The target is a winged helix-turn-helix transcriptional regulator from Gemmatimonadota.

Target sequence: MSGVPVESESPHVKETARMLRCLGHPVRLCILDLLERRGELTVGEIHDALDLEQAAASQHLNLMRDRGILARRKEGVNAYYRIGDDRALKVLACIRSGQP

Starting nanobody, numbered sequentially along the chain: QVQLQESGGGLVQAGSSLRLACAATGSIAGADSVGWYRQAPGKQRGMVAIIYYVGYINYADSVKGRFTISRDNAKNTVYLQMNSLKPEDTATYYCHAAIYGSRGGRRGTYHYWGQGTQVTVSS

Predicted structure:
């Protein structure tokens, strides 16, 4: 079945697959790109940038955070999202191949 | 700083096509998004089409299938191909570019707008 002789159900493999499935969405890839280029953004900045309802933007961000792709921090009254997984950066680099 | 100038607007009959161009000074290749907004008299300015750095494109539902946004980074230009024009598309069309988040030590989104070009579609 598989050419890999190790445990096919390891928690690491399952988590990685879940992360990659999450990134299989054009809006979430765009969020990833924005955050890498700019470091961190608030929910408000993201929903404005993508022309999304704030609830829809929050749903994407929560899913990406739950998968470990993004991290959230507070500074004063603001909550900021940033990329929290170096593997997501490698996916983004692959996507950017051929970009201007 | 980025400065934007639109061209290609005009008066046309319904069903016609127009192509808008937005020439930029300063590079738009590094902008997080570039796009088109429109404003009809008495209405708020609304999104028409946005193309993001990664290549994702967002269209307003009212223009999907009829309008196509593109960019040419070598010419520093953004285009809006508008097909099957309707009277409801009558508006001033504005080119827009944005850089989100922090820039040069200042927090916030930087918006760059053109002067606008009028598109009028008669029935």

All structures are computed, and each substitution's effect is inferred from those predictions rather than measured.

The first design changes tyrosine 52 to valine in the binder's CDR2, and is predicted to impair binding. Tyr52 rests against the target's Cys30, Ala49 and Leu50 and hydrogen bonds to the Ala49 backbone. Valine keeps Cys30 and Leu50 and reaches Leu34, but lacks a hydroxyl. New contacts elsewhere apparently do not compensate, and the starting nanobody remains the current lead.

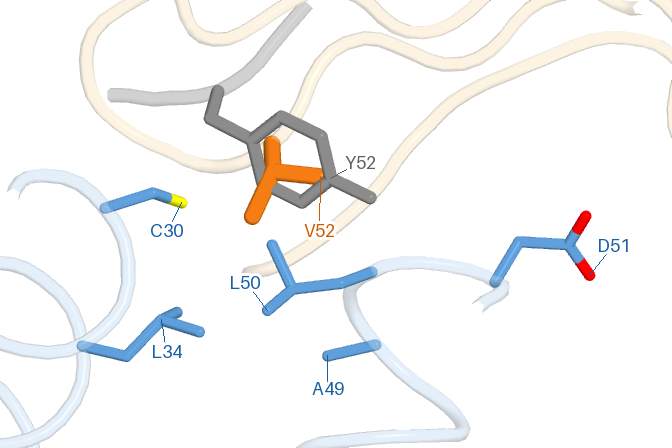
Tyrosine 52 to valine, with the old side chain gray, the new one orange, and target residues including Cys30, Leu34 and Leu50 blue. Dashes in these pictures mark polar contacts in a single prediction; the description keeps to bonds found in a majority of the models.

Combining aspartate 32 to tyrosine in CDR1 with valine 54 to aspartate in CDR2 is predicted to be strongly unfavorable. Asp32 forms salt bridges with target Arg37 and Arg38, while Val54 lies against target Cys30 and Asp33. The variant cannot be placed reliably, but removing an acid from the arginines and adding one beside Asp33 could each be costly.

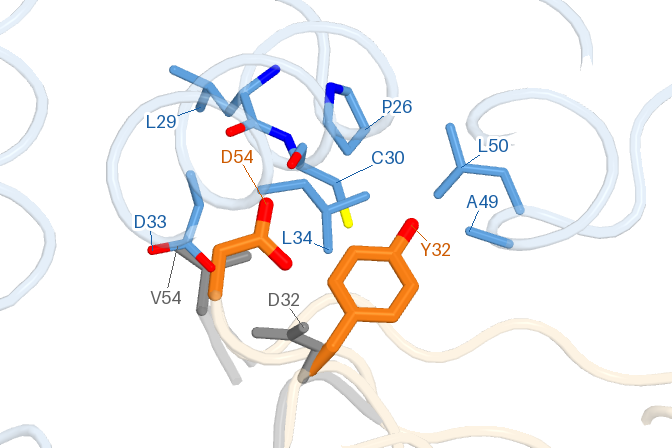
Aspartate 32 to tyrosine and valine 54 to aspartate, laid onto the earlier pose near target Cys30, Asp33 and Leu34.

The model indicates that tyrosine 53 to glycine, in CDR2, strengthens the interface. The ring leans on target Arg37, whereas glycine only grazes Asp33, Arg37 and Gln99. The nanobody shifts: its framework Tyr37 and CDR2 Ile50 engage target Asp51 in place of Met47, and its Tyr52 hydrogen bond moves to the backbone of target Leu50. The benefit may come from this repositioning, since glycine itself contributes little contact. This design becomes the current lead.

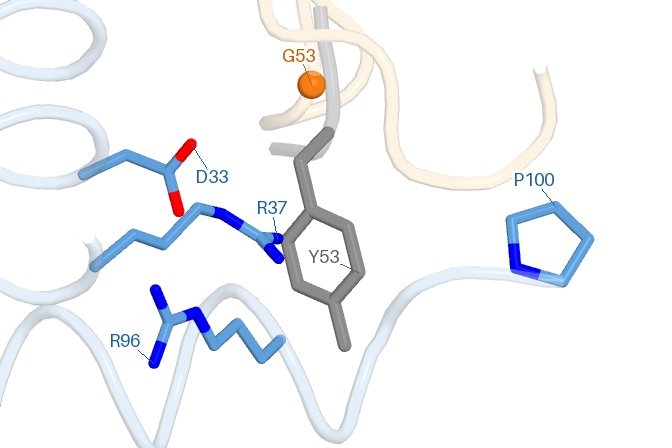
Tyrosine 53 to glycine, with target Asp33, Arg37, Arg96 and Pro100.

Following the substitution of tyrosine 52 to leucine, the binder is expected to bind far less tightly than the current lead. Leucine touches target Cys30, Ala49 and Leu50 but cannot make the hydrogen bond to the Leu50 backbone. The pose moves again, and binder Tyr37 and Ile50 lose target Asp51. As with valine, hydrophobic contact alone seems insufficient here.

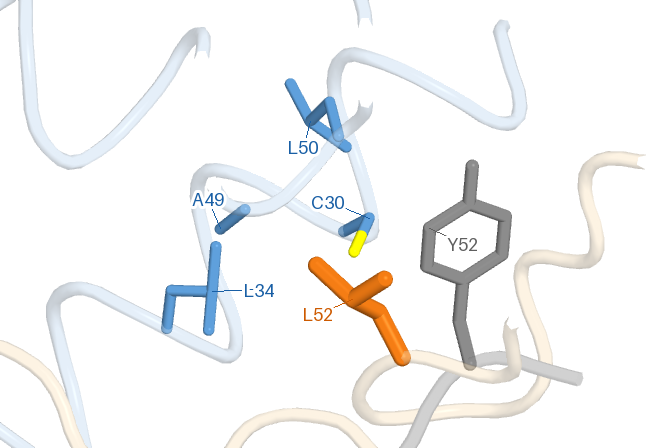
Tyrosine 52 to leucine, with target Cys30, Leu34, Ala49 and Leu50.

Introduced into CDR3 of the current lead, tyrosine 100 to histidine leaves predicted binding about the same. Tyr100 contacts target Arg38; histidine also reaches Leu41 and hydrogen bonds to Glu45, while binder Arg107 gains a salt bridge to that glutamate. The contacts do not explain why these additions bring no advantage, and the substitution is not retained.

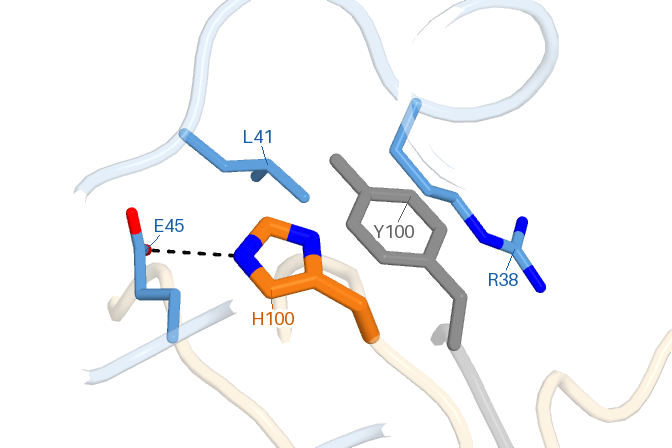
Tyrosine 100 to histidine, with target Arg38, Leu41 and Glu45.

With aspartate 32 to tyrosine, alanine 98 to tryptophan and threonine 109 to serine, predicted affinity falls far behind the current lead. Tyr32 touches target Leu34 and Arg38 but forfeits the salt bridge. In CDR3, Trp98 settles against target Ala49 as position 109 lets go of it. Binder Tyr37 and His111 also lose their hydrogen bonds to target Asp51 and Asp48, respectively. No single substitution can be assigned the loss.

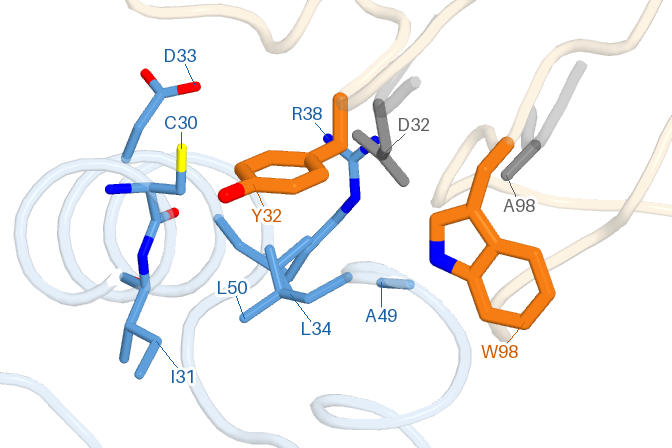
Aspartate 32 to tyrosine and alanine 98 to tryptophan, near target Leu34, Arg38 and Ala49.

The next design combines aspartate 32 to methionine, glycine 53 to tyrosine and histidine 111 to tyrosine, and appears in the model to impair binding severely. It restores a ring at position 53 while removing the acid paired with target Arg38 and the CDR3 histidine bonded to target Asp48. Losing these polar partners is a plausible cause, although no dependable pose is available to examine.

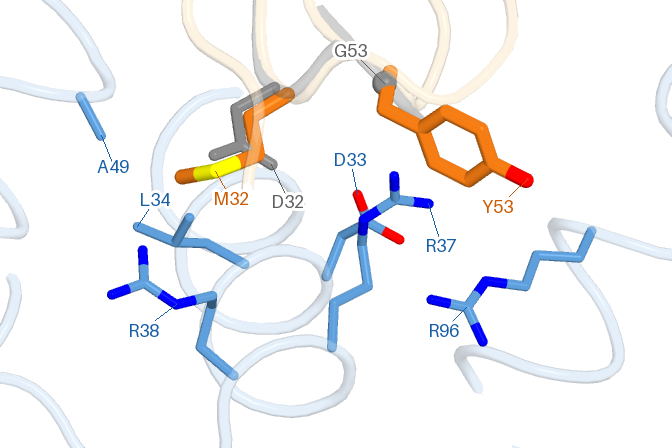
Aspartate 32 to methionine and glycine 53 to tyrosine, near target Asp33, Arg37 and Arg38.

Pairing tyrosine 56 to glycine with tyrosine 100 to valine is computed to be highly unfavorable. In CDR2, Tyr56 covers target Pro26 and Cys30, whereas glycine scarcely reaches Cys30. Val100 stays against target Arg38 and adds a hydrogen bond through its backbone. Uncovering the helical surface at Pro26 may be the greater cost, but the two substitutions are not separated.

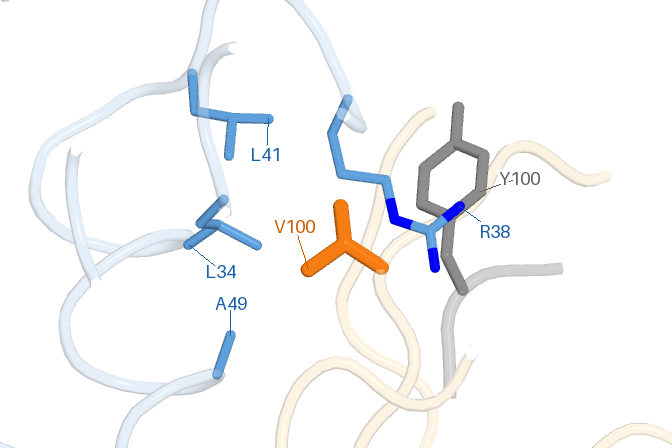
Tyrosine 100 to valine, with target Leu34, Arg38, Leu41 and Ala49.

According to the model, tyrosine 52 to arginine together with tyrosine 100 to proline weakens the interface. Arg52 hydrogen bonds to the backbone of target Leu50 and Asp51, but both it and binder Val54 lose target Cys30. Pro100 still touches target Arg38. Backbone bonding may not replace a ring against Cys30, although proline could also constrain CDR3 unfavorably.

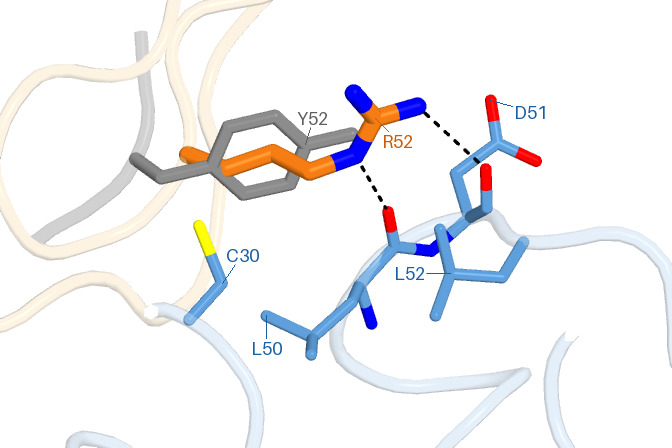
Tyrosine 52 to arginine, with target Cys30, Leu50, Asp51 and Leu52.

After the substitution of isoleucine 50 to glutamate, the nanobody is predicted to bind much less tightly. Binder Ile50 sits against target Asp51, while glutamate finds no stable partner. Repulsion between the two acids is a likely explanation, and a new hydrogen bond from binder His111 to the backbone of target Asp48 does not offset the loss.

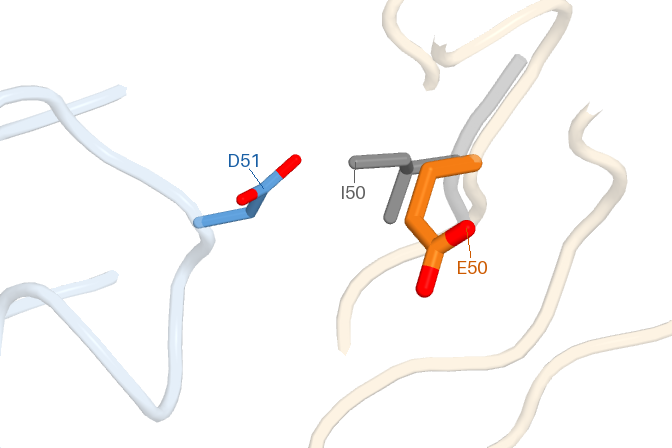
Isoleucine 50 to glutamate, beside target Asp51.

Built into the current lead, serine 33 to arginine and tyrosine 100 to phenylalanine tighten predicted binding. In CDR1, Ser33 hydrogen bonds to the backbone of target Ala49. Arginine keeps that bond, adds another to the Asp48 backbone and extends along Ala49, Leu50 and Asp51, an acidic helix end that should suit a positive charge. Phe100 spreads from target Arg38 to Leu41 and Glu45, and binder Arg107 engages target Glu40 and Glu45. Histidine at 100 makes similar contacts without benefit, which hints at a role for Arg33 without isolating it. Both substitutions are carried forward.

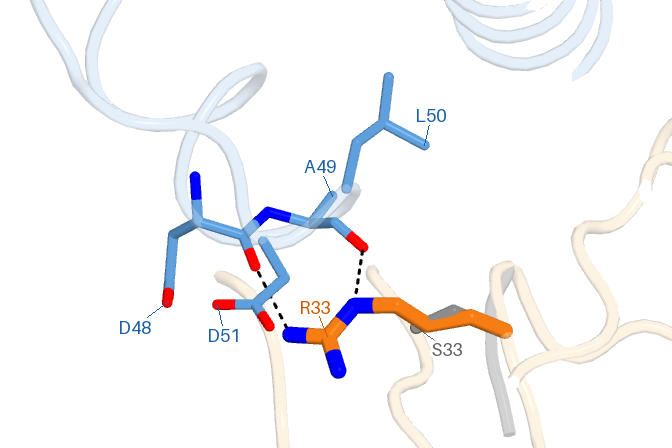
Serine 33 to arginine, with target Asp48, Ala49, Leu50 and Asp51.

For a design carrying glycine 30 to aspartate, glycine 53 to tyrosine and glycine 101 to serine, computed affinity comes out ahead of the current lead. In CDR1, Asp30 keeps a backbone hydrogen bond to target Arg38 but loses that to Arg37, against which the restored Tyr53 now rests. Position 101 in CDR3 has no steady contact before or after, and binder Ile50 regains target Asp51. Extra negative charge near the arginines, or stiffer loops with fewer glycines, might help, but the contacts do not settle this. Glycine at 53 is evidently not required in this background. The design becomes the current lead, with all three substitutions.

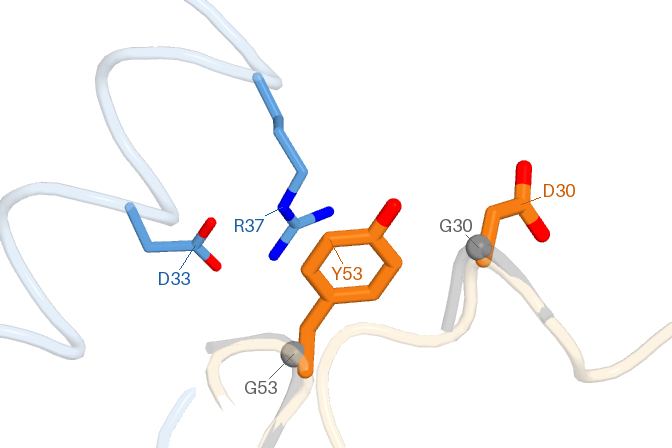
Glycine 30 to aspartate and glycine 53 to tyrosine, with target Asp33 and Arg37.

Modeled next are arginine 33 to glutamine, tyrosine 52 to aspartate and tyrosine 56 to phenylalanine, which together are predicted to impair binding greatly. The pose is too uncertain to yield new contacts. Judging from the old ones, the design removes a positive charge near target Asp48 and Asp51 and replaces the ring against Cys30 and Leu50 with a short acid. Phe56 is the mildest change chemically, though its own effect is unknown.

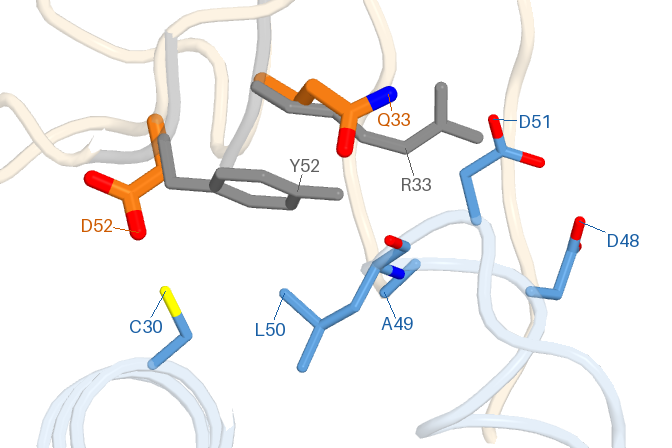
Arginine 33 to glutamine and tyrosine 52 to aspartate, laid onto the earlier pose near target Cys30, Asp48, Leu50 and Asp51.

Arginine 33 to tryptophan with tyrosine 53 to glutamine is unfavorable in the prediction. Trp33 retains target Leu50, Asp51 and the Ala49 backbone bond, but loses the bond to the Asp48 backbone; binder His111 also loses its hydrogen bond to Asp48. Gln53 stays against target Arg37 and adds a backbone bond to Gln99. The weaker hold on Asp48 suggests that bulk may not replace arginine's charge and hydrogen bonding, though Gln53 could contribute.

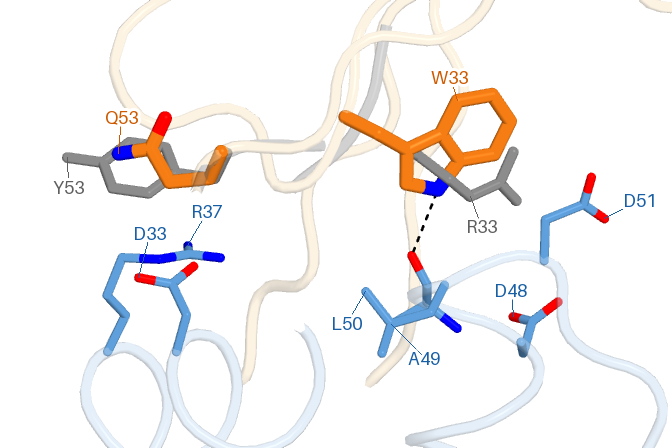
Arginine 33 to tryptophan and tyrosine 53 to glutamine, near target Arg37, Asp48 and Asp51.

The model finds that tyrosine 53 to arginine, tyrosine 56 to arginine and phenylalanine 100 to glutamate weaken the interface sharply. No reliable arrangement emerges. In the current lead these rings meet target Arg37, the Pro26 and Cys30 patch, and the surface of Arg38, Leu41 and Glu45, respectively. Their replacements would put like charges near Arg37 and Glu45 and a charge on a nonpolar patch, any of which could be harmful.

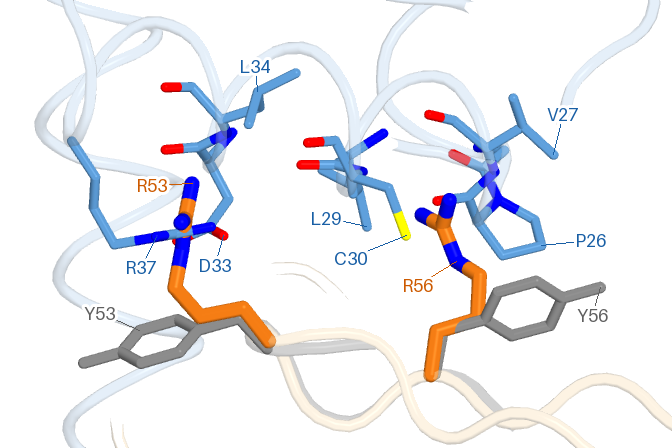
Tyrosine 56 to arginine and tyrosine 53 to arginine, laid onto the earlier pose near target Pro26, Cys30 and Arg37.

With aspartate 32 to glycine alone, the binder is expected to hold the target far less tightly. Asp32 touches target Leu34 and forms salt bridges with Arg37 and Arg38, whereas glycine merely brushes Arg37. Binder Phe100 also loses target Leu41 and Glu45. This design isolates position 32, and suggests that its acid both pairs with the arginines and helps keep CDR3 seated.

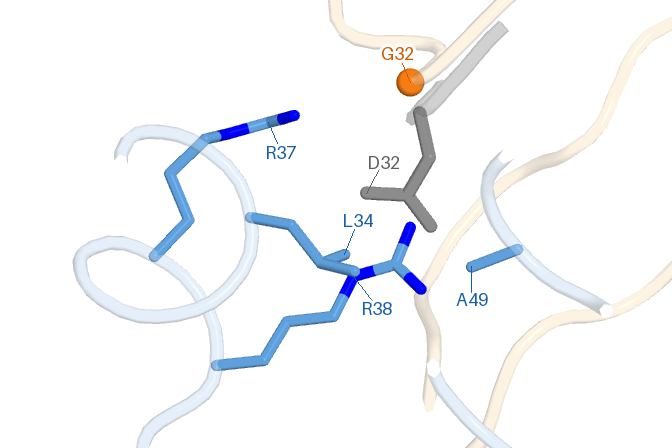
Aspartate 32 to glycine, with target Leu34, Arg37, Arg38 and Ala49.

Placed in the current lead, aspartate 32 to serine and tyrosine 53 to leucine greatly loosen predicted binding. Leu53 preserves contact with target Arg37, but Ser32 touches target Ala49 in place of Leu34 and the arginines, and binder Phe100 loses target Glu45. The result fits a need for negative charge at position 32, although an effect of leucine cannot be excluded.

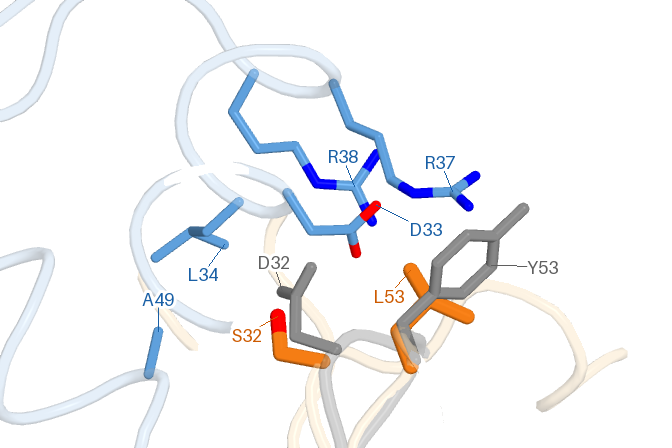
Aspartate 32 to serine and tyrosine 53 to leucine, near target Arg37, Arg38 and Ala49.

The best design overall is the twelfth, whose predicted interface is confident and far better than the starting one. It carries glycine 30 to aspartate, serine 33 to arginine, tyrosine 100 to phenylalanine and glycine 101 to serine, with position 53 back at its original tyrosine.

Final sequence: QVQLQESGGGLVQAGSSLRLACAATGSIADADRVGWYRQAPGKQRGMVAIIYYVGYINYADSVKGRFTISRDNAKNTVYLQMNSLKPEDTATYYCHAAIFSSRGGRRGTYHYWGQGTQVTVSS

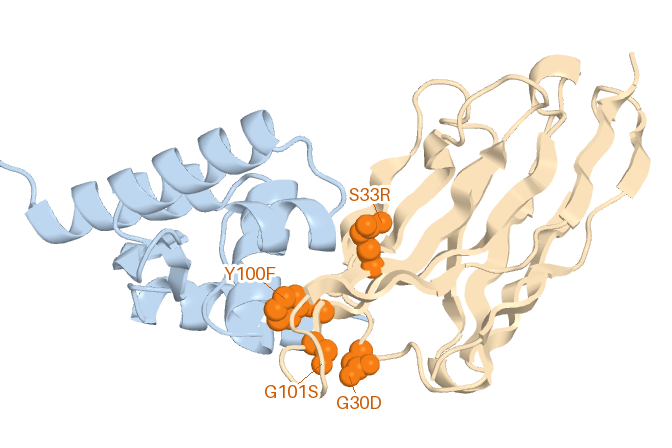
The final complex, with the target pale blue, the binder pale orange, and side chains that differ from the start as orange spheres.

The predictions favor a binder that complements two oppositely charged regions of this target. Its Arg37 and Arg38 call for an acid at binder position 32, where every design lacking aspartate fares far worse. The target stretch from Asp48 to Asp51 appears to suit hydrogen bond donors and positive charge, supplied by binder Arg33, Tyr37 and His111, with nonpolar Ile50 alongside.

The predictions also favor aromatic side chains over the neighboring helical surfaces. The best supported is binder Tyr52, which joins a ring against target Cys30 and Leu50 to a hydrogen bond with the target backbone. On less direct evidence, binder Tyr56 suits target Pro26 and Cys30, and binder Phe100 suits target Arg38, Leu41 and Glu45, with binder Arg107 pairing to that glutamate. Position 100 tolerates histidine in place of tyrosine, and the preference at 53 seems to depend on the surrounding sequence. The modeled results argue against neutralizing Asp32, making position 52 aliphatic or placing an acid at 50, and, less certainly, against an acid at 54 or charged replacements for the interface rings.